# An antibody Fv against a bacterial HMA domain

The binder covers a surface of a bacterial HMA domain-containing protein where helices lie beside the edge of a β-strand. The helices offer alanines, isoleucines and a histidine, while the strand offers backbone hydrogen-bonding groups and a cluster of glutamates.

Target sequence: MGAEDYQILTASAMQNILVFKTNIQSEGDLHIVKQIMCAIGIEDWNVDRKDIDCVLRVVSNEFSETQMIAHVTAAGFVCEELE

Starting Fv: VH: QVQLPESGPRLVKPSETLSLTCSVSGESINSEAYIWTWIRQHPGKGLEWIGNILGYGFTFYSPSLKTRLTISIDTSKNQFYLRLNSATAADTAVYYCARMVISRSGRIYYLVGMDVWGQGTTVTVSS VL: DIVMTQSPLSLPVTPGEPASISCRSSQSLLANVSYRISDWYLQKPGQSPQLLIYLVSNRASGVPDRFSGSGSGTYFTLKISRVEAEDVGVYYCMQRLGMPVTFGQGTKVEIK

Numbering is sequential along each chain, not by an antibody scheme. Binder residues are marked heavy or light, and all others belong to the target. Every structure and every effect on binding described here is computed rather than measured.

At the start, CDR-H2 lies across the target helices around H71, and CDR-H3 pairs with the strand backbone at C79 and E81. The light chain reaches target N23, I32 and the stretch from A75 to V78. Each step applies substitutions to the template, the best design so far, and is judged against it.

## The helical face and its flanking loops

Step 1 combines heavy F58M/R107S, and predicted binding is much weaker. In the template, heavy F58 rests against target A39, I40 and H71, while heavy R107 lies along E81 and E83 and hydrogen-bonds to their backbone. The variant cannot be placed reliably on the target. Two separate patches change at once, so the loss cannot be assigned to either.

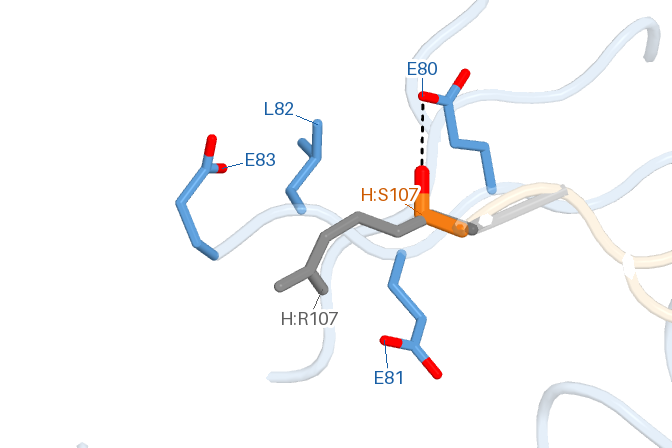
Heavy R107S beside target E80, E81, L82 and E83, with the old side chain in gray, the new one in orange and target residues in blue. Dashes in these pictures mark polar contacts in a single prediction; the text follows the consensus of the predictions, so the two can differ.

In step 2, heavy F58Y with light G98F is expected to reduce affinity sharply. The model gives no dependable binding geometry. Tyrosine adds a hydroxyl near a largely nonpolar patch, and phenylalanine adds bulk where light G98 forms a backbone hydrogen bond with target A75. Crowding at that close approach is one possible cause.

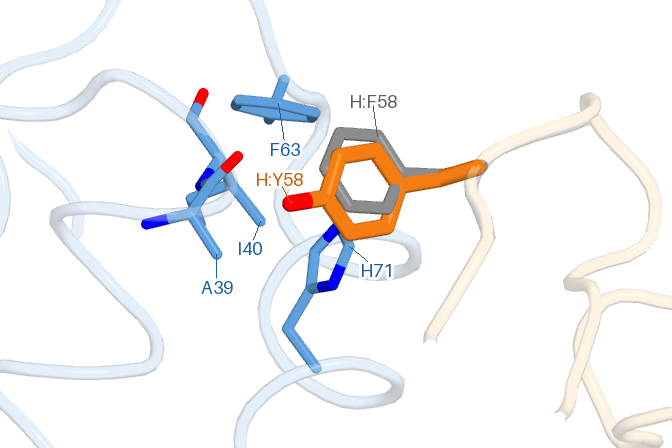
Heavy F58Y, overlaid on the template's pose, near target A39, I40, F63 and H71.

Step 3 makes heavy F58L/L111Y, for which predicted affinity is far lower. The helices lose an aromatic partner, and a larger ring replaces the leucine that sits against target T73. The arrangement of the complex is uncertain, so no new contacts can be read from it.

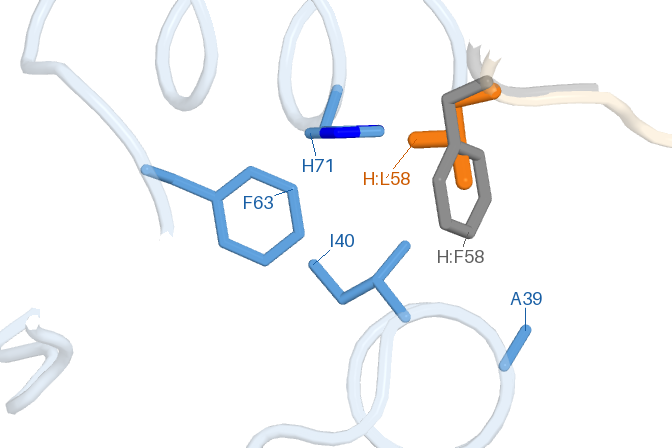
Heavy F58L, superimposed on the template's pose, with target A39, I40, F63 and H71.

Light L30V/R96K, in step 4, leaves predicted affinity about the same, and the template is kept. Light L30 only grazes target D29, and valine makes no lasting contact. Lysine at light 96 brushes A74, A75 and G76 much as arginine does. Heavy L54 also slips off A70, with no evident net cost.

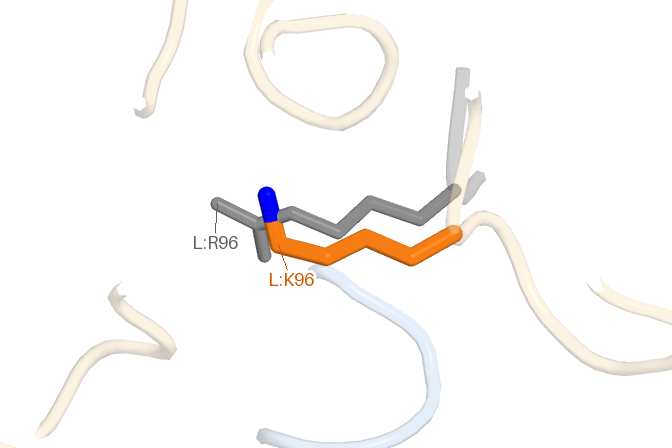
Light R96K, with no target residue close enough to be drawn.

With heavy F58K/R107N in step 5, predicted binding is much weaker. No trustworthy complex emerges, leaving only chemical inference. Lysine would bring a charge to the nonpolar side chains of target A39 and I40, while asparagine lacks arginine's reach and positive charge beside E81 and E83.

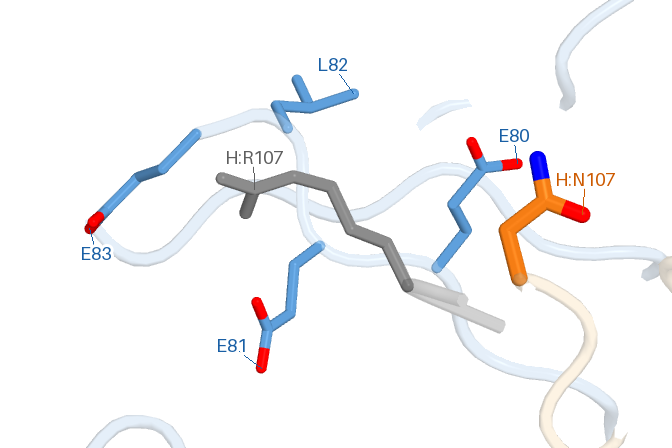
Heavy R107N, laid onto the template's pose, beside target E80 to E83.

Step 6 pairs heavy Y56S with light Y35T, and predicted affinity is lower. Serine keeps the hydrogen bond to target H71 but gives up the ring's packing against F63, Q67 and H71. Threonine retains V78 and loses N23, and light L97 leaves F77. Heavy L54, F58 and F60 pick up contacts on the helices, apparently too little to replace the two rings.

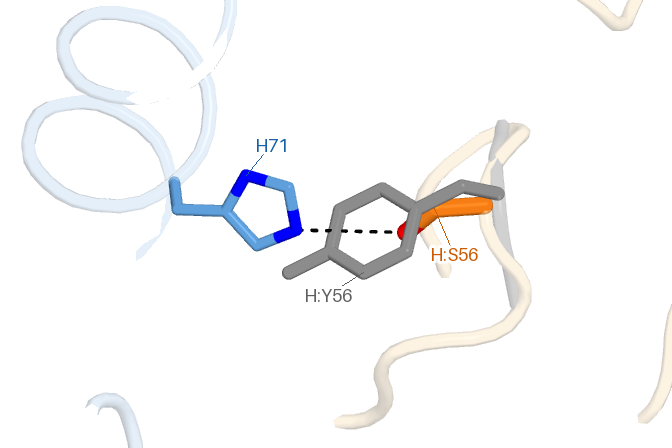
Heavy Y56S next to target H71, with the old binder laid onto the new pose.

## The strand edge and neighboring surfaces

Heavy L54T/I108R, in step 7, is expected to reduce affinity greatly. In the template, heavy L54 covers target A70 and heavy I108 lies against E80. Arginine might seem a natural partner for that glutamate, but the variant has no well-defined placement. Losing nonpolar packing at either site could outweigh any charge attraction.

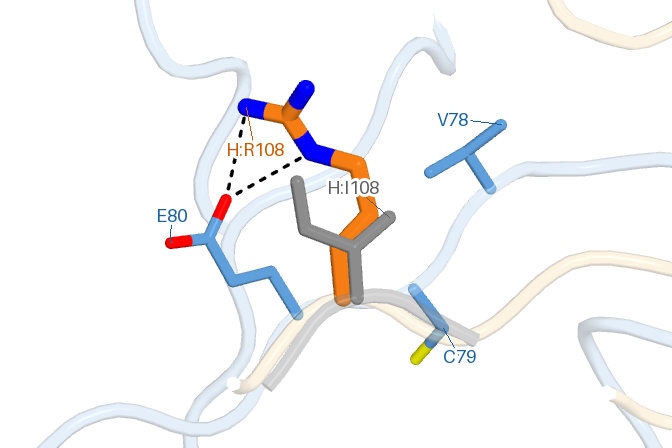
Heavy I108R alongside target V78, C79 and E80.

Step 8 introduces heavy Y110D with light I37V, and predicted affinity is far lower. Heavy Y110 only skims target T73 and V78, and the aspartate settles against V78. The shorter light V37 no longer reaches G76, and light L97 loses F77. These modest shifts hardly explain so large an effect, though holding a carboxylate against a nonpolar side chain may carry a desolvation cost.

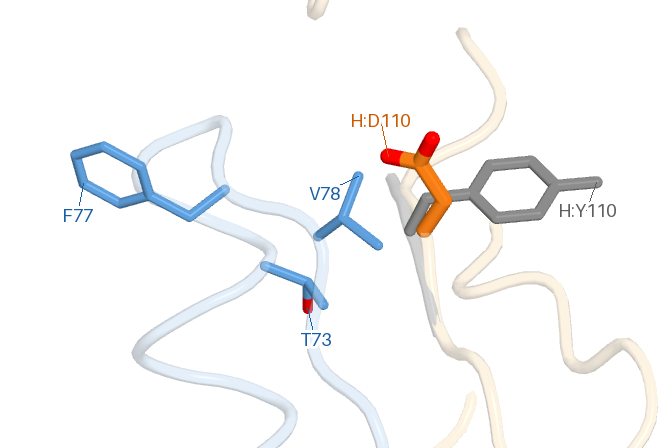
Heavy Y110D among target T73, F77 and V78.

For heavy L54M/I108F in step 9, predicted binding is weaker. Yet methionine keeps target A70 and adds H71, and phenylalanine keeps E80 and adds V78. Light R36 also engages N23 and forms a salt bridge with D29. The contacts do not explain the result, a reminder that touching more of the target need not improve a design.

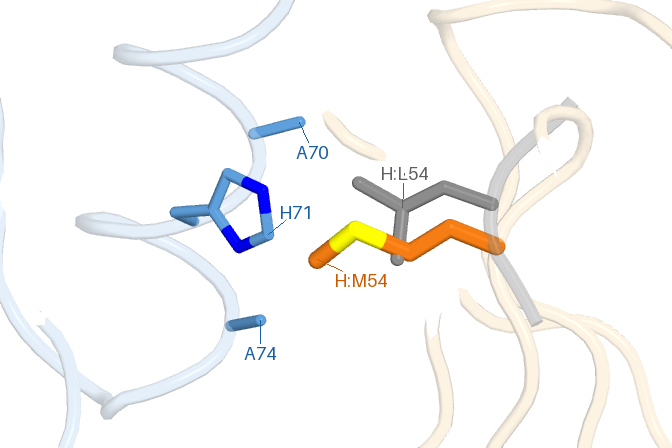
Heavy L54M facing target A70, H71 and A74.

Step 10, heavy R107S with light N32Y, gives lower predicted affinity. Serine preserves the backbone pairing with target E81 and adds a hydrogen bond to E80, but loses arginine's packing along E81 and all contact with E83. Tyrosine turns a faint contact with N23 into firmer packing. The long arginine side chain may therefore contribute something that backbone pairing cannot supply.

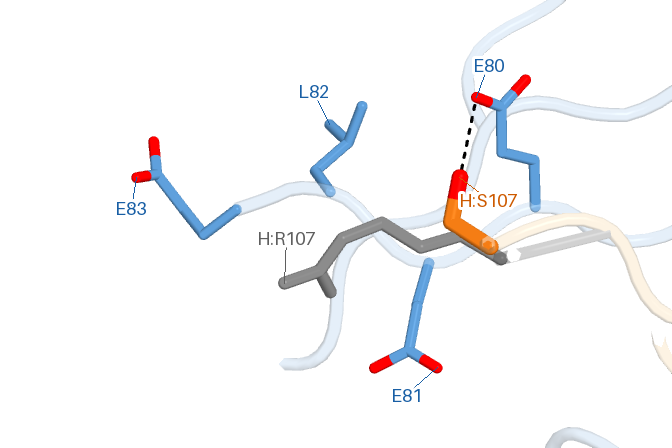
Heavy R107S with target E80, E81, L82 and E83.

In step 11, heavy L54Q and light L97W together make predicted binding much weaker. Glutamine hydrogen-bonds to target H71 and the A70 backbone, and touches A74. Tryptophan lies against N23, abandoning the leucine's contacts with I32 and F77. Heavy E32 also loses T66, and heavy L111 loses T73. The new polar bonds seem not to repay the lost packing.

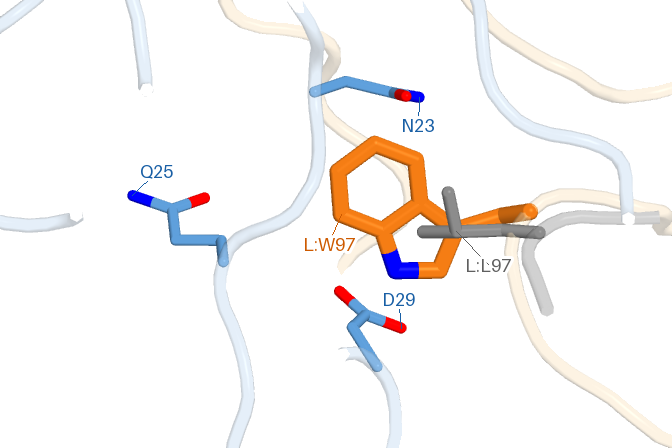
Light L97W near target N23, Q25 and D29, with the old binder overlaid on the new pose.

## The alanine-rich helix and the rim

Step 12 makes light L29D/R96L, which is expected to enhance affinity, and this design becomes the template. Neither residue at light 29 holds a contact with the target. Light R96 grazes A74, A75 and G76, and leucine grazes only the latter two, so contacts say little about the gain. Leucine may suit this uncharged helix end better than arginine or the lysine of step 4, but an indirect effect of light D29 is also possible.

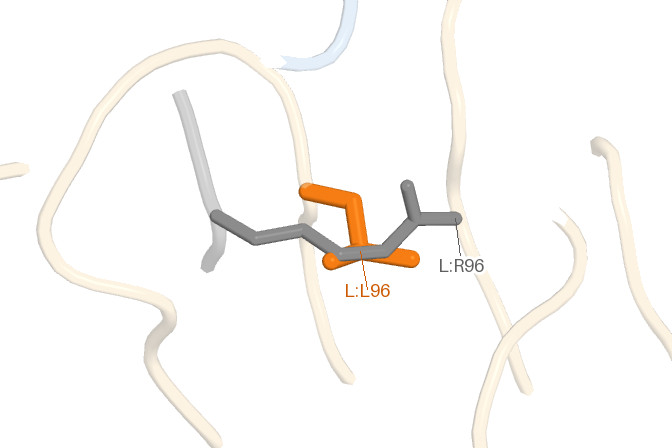
Light R96L, with no target residue near enough to show.

With heavy A33L/L54F in step 13, predicted affinity is higher, and both substitutions join the template. Where heavy L54 covers only target A70, phenylalanine spans A70, H71 and A74, while heavy I35 gives up A74. Heavy L33 just reaches T66. Small alanine side chains plausibly let a flat ring lie close to the helix, although the two substitutions are not tested separately.

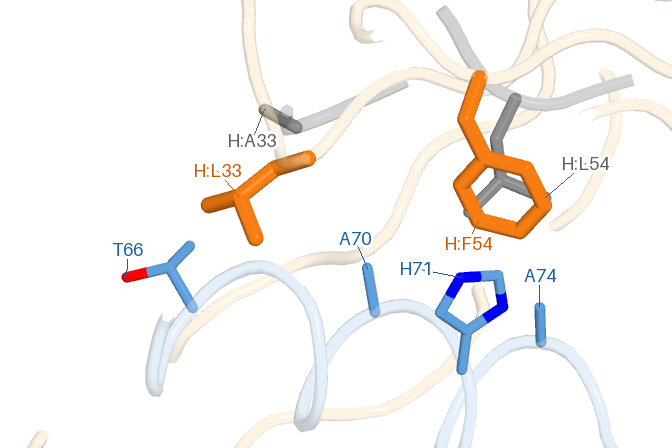
Heavy L54F and A33L with target T66, A70, H71 and A74.

Step 14 combines heavy I108V with light A31D. Predicted binding is essentially unchanged, and neither is carried forward. Valine lies against target E80 as isoleucine does, consistent with both being β-branched residues suited to a strand. Light 31 has no stable contact before or after.

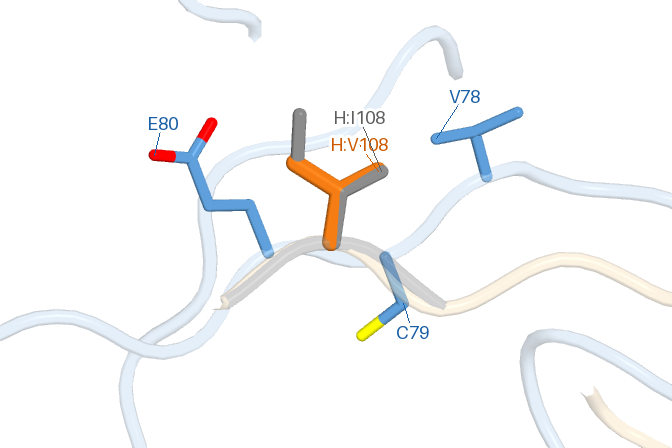
Heavy I108V beside target V78, C79 and E80.

Light G98D/M99L, in step 15, is expected to reduce affinity. The backbone hydrogen bond from light G98 to target A75 disappears, as does the contact that light M99 makes with A74 in this template. Light L96, which by now rests on A75, also loses its hold, though heavy L111 gains A74. Glycine may permit a close approach that neither aspartate nor the phenylalanine of step 2 allows.

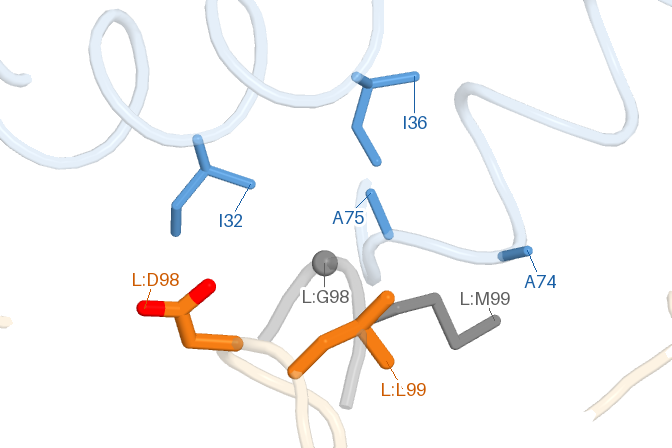
Light G98D and M99L near target I32, I36, A74 and A75.

## The histidine patch and the glutamates

Step 16 makes heavy Y56V/R107L, and predicted binding is weaker. Valine keeps target Q67 but loses F63 and H71, including the hydrogen bond. Leucine retains the backbone pairing with E81 and the packing against E81 and E83. However, it cannot supply the additional hydrogen bond to the E81 backbone or the E83 salt bridge that arginine makes in this template. New contacts from heavy E32 to Q67 and heavy F58 to F63 apparently do not compensate.

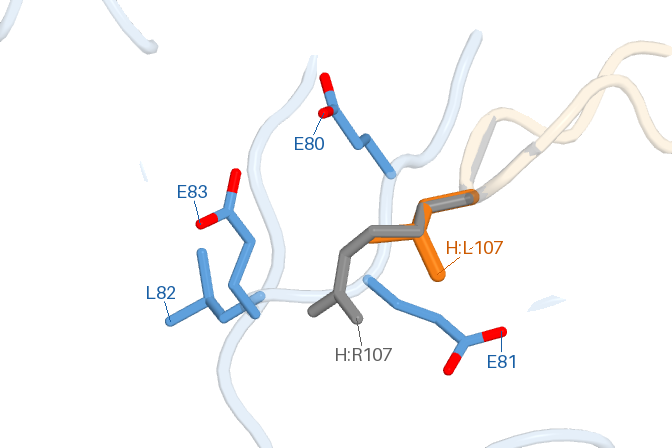
Heavy R107L along target E80 to E83.

For heavy Y56D/F58I in step 17, predicted affinity is about the same, so the template stays. Aspartate loses the ring's packing but still hydrogen-bonds to target H71. Isoleucine keeps H71 and trades I40 for F63, while heavy E32 and L33 settle against Q67 and T66, respectively. This repacking may offset the losses, and it suggests that neither ring is indispensable in this template.

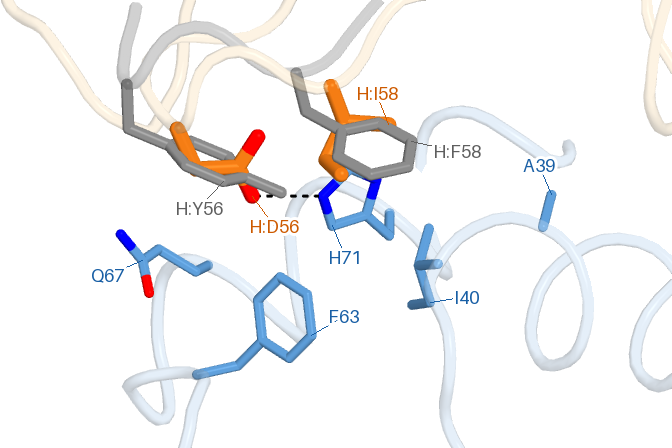
Heavy Y56D and F58I with target A39, I40, F63, Q67 and H71.

## The interface as a whole

The best design is the template from step 13, carrying heavy A33L/L54F and light L29D/R96L. Its predicted binding is much stronger than that of the starting Fv, and its interface is modelled with confidence.

Final Fv: VH: QVQLPESGPRLVKPSETLSLTCSVSGESINSELYIWTWIRQHPGKGLEWIGNIFGYGFTFYSPSLKTRLTISIDTSKNQFYLRLNSATAADTAVYYCARMVISRSGRIYYLVGMDVWGQGTTVTVSS VL: DIVMTQSPLSLPVTPGEPASISCRSSQSDLANVSYRISDWYLQKPGQSPQLLIYLVSNRASGVPDRFSGSGSGTYFTLKISRVEAEDVGVYYCMQLLGMPVTFGQGTKVEIK

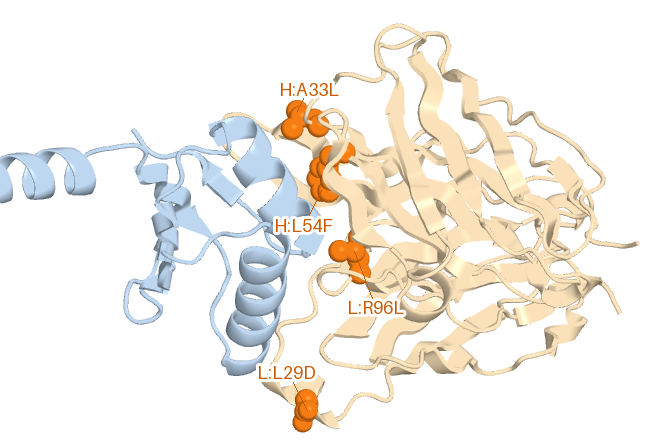
The whole final complex, with the target in pale blue, the binder in pale orange and side chains that differ from the start as orange spheres.

Because every step changes two residues, preferences at single positions remain inferences. On the helices, the predictions favor broad nonpolar cover: heavy F54 over target A70, H71 and A74, heavy F58 on I40 and H71, and heavy F60 on I36, A39 and H71. Heavy Y56 adds packing and a hydrogen bond to H71. Aspartate at heavy 56 with isoleucine at heavy 58 is tolerated, but the serine variant suggests that keeping this hydrogen bond is no guarantee.

At the strand edge, the predictions favor backbone pairing through heavy R107 and Y109, with isoleucine or valine between them. Long, positive side chains suit the glutamates: in the final model, heavy R104 forms a salt bridge with target E81, and heavy R107 with E83.

In the light chain, the favored pattern is aliphatic packing by light I37, L96, L97 and M99 against target G76, A75, I32 and A74, respectively. Light G98 bonds to the A75 backbone, and light R36 pairs with target D29.

The predictions disfavor designs that shorten heavy R107, add a side chain at light G98, put polar residues at heavy 54, or place bulky ones at light 97 or heavy 108. Lysine at heavy 58 and aspartate at heavy 110 also appear in poorly performing pairs, so charge is probably best kept off the nonpolar patches and directed toward a polar or oppositely charged partner.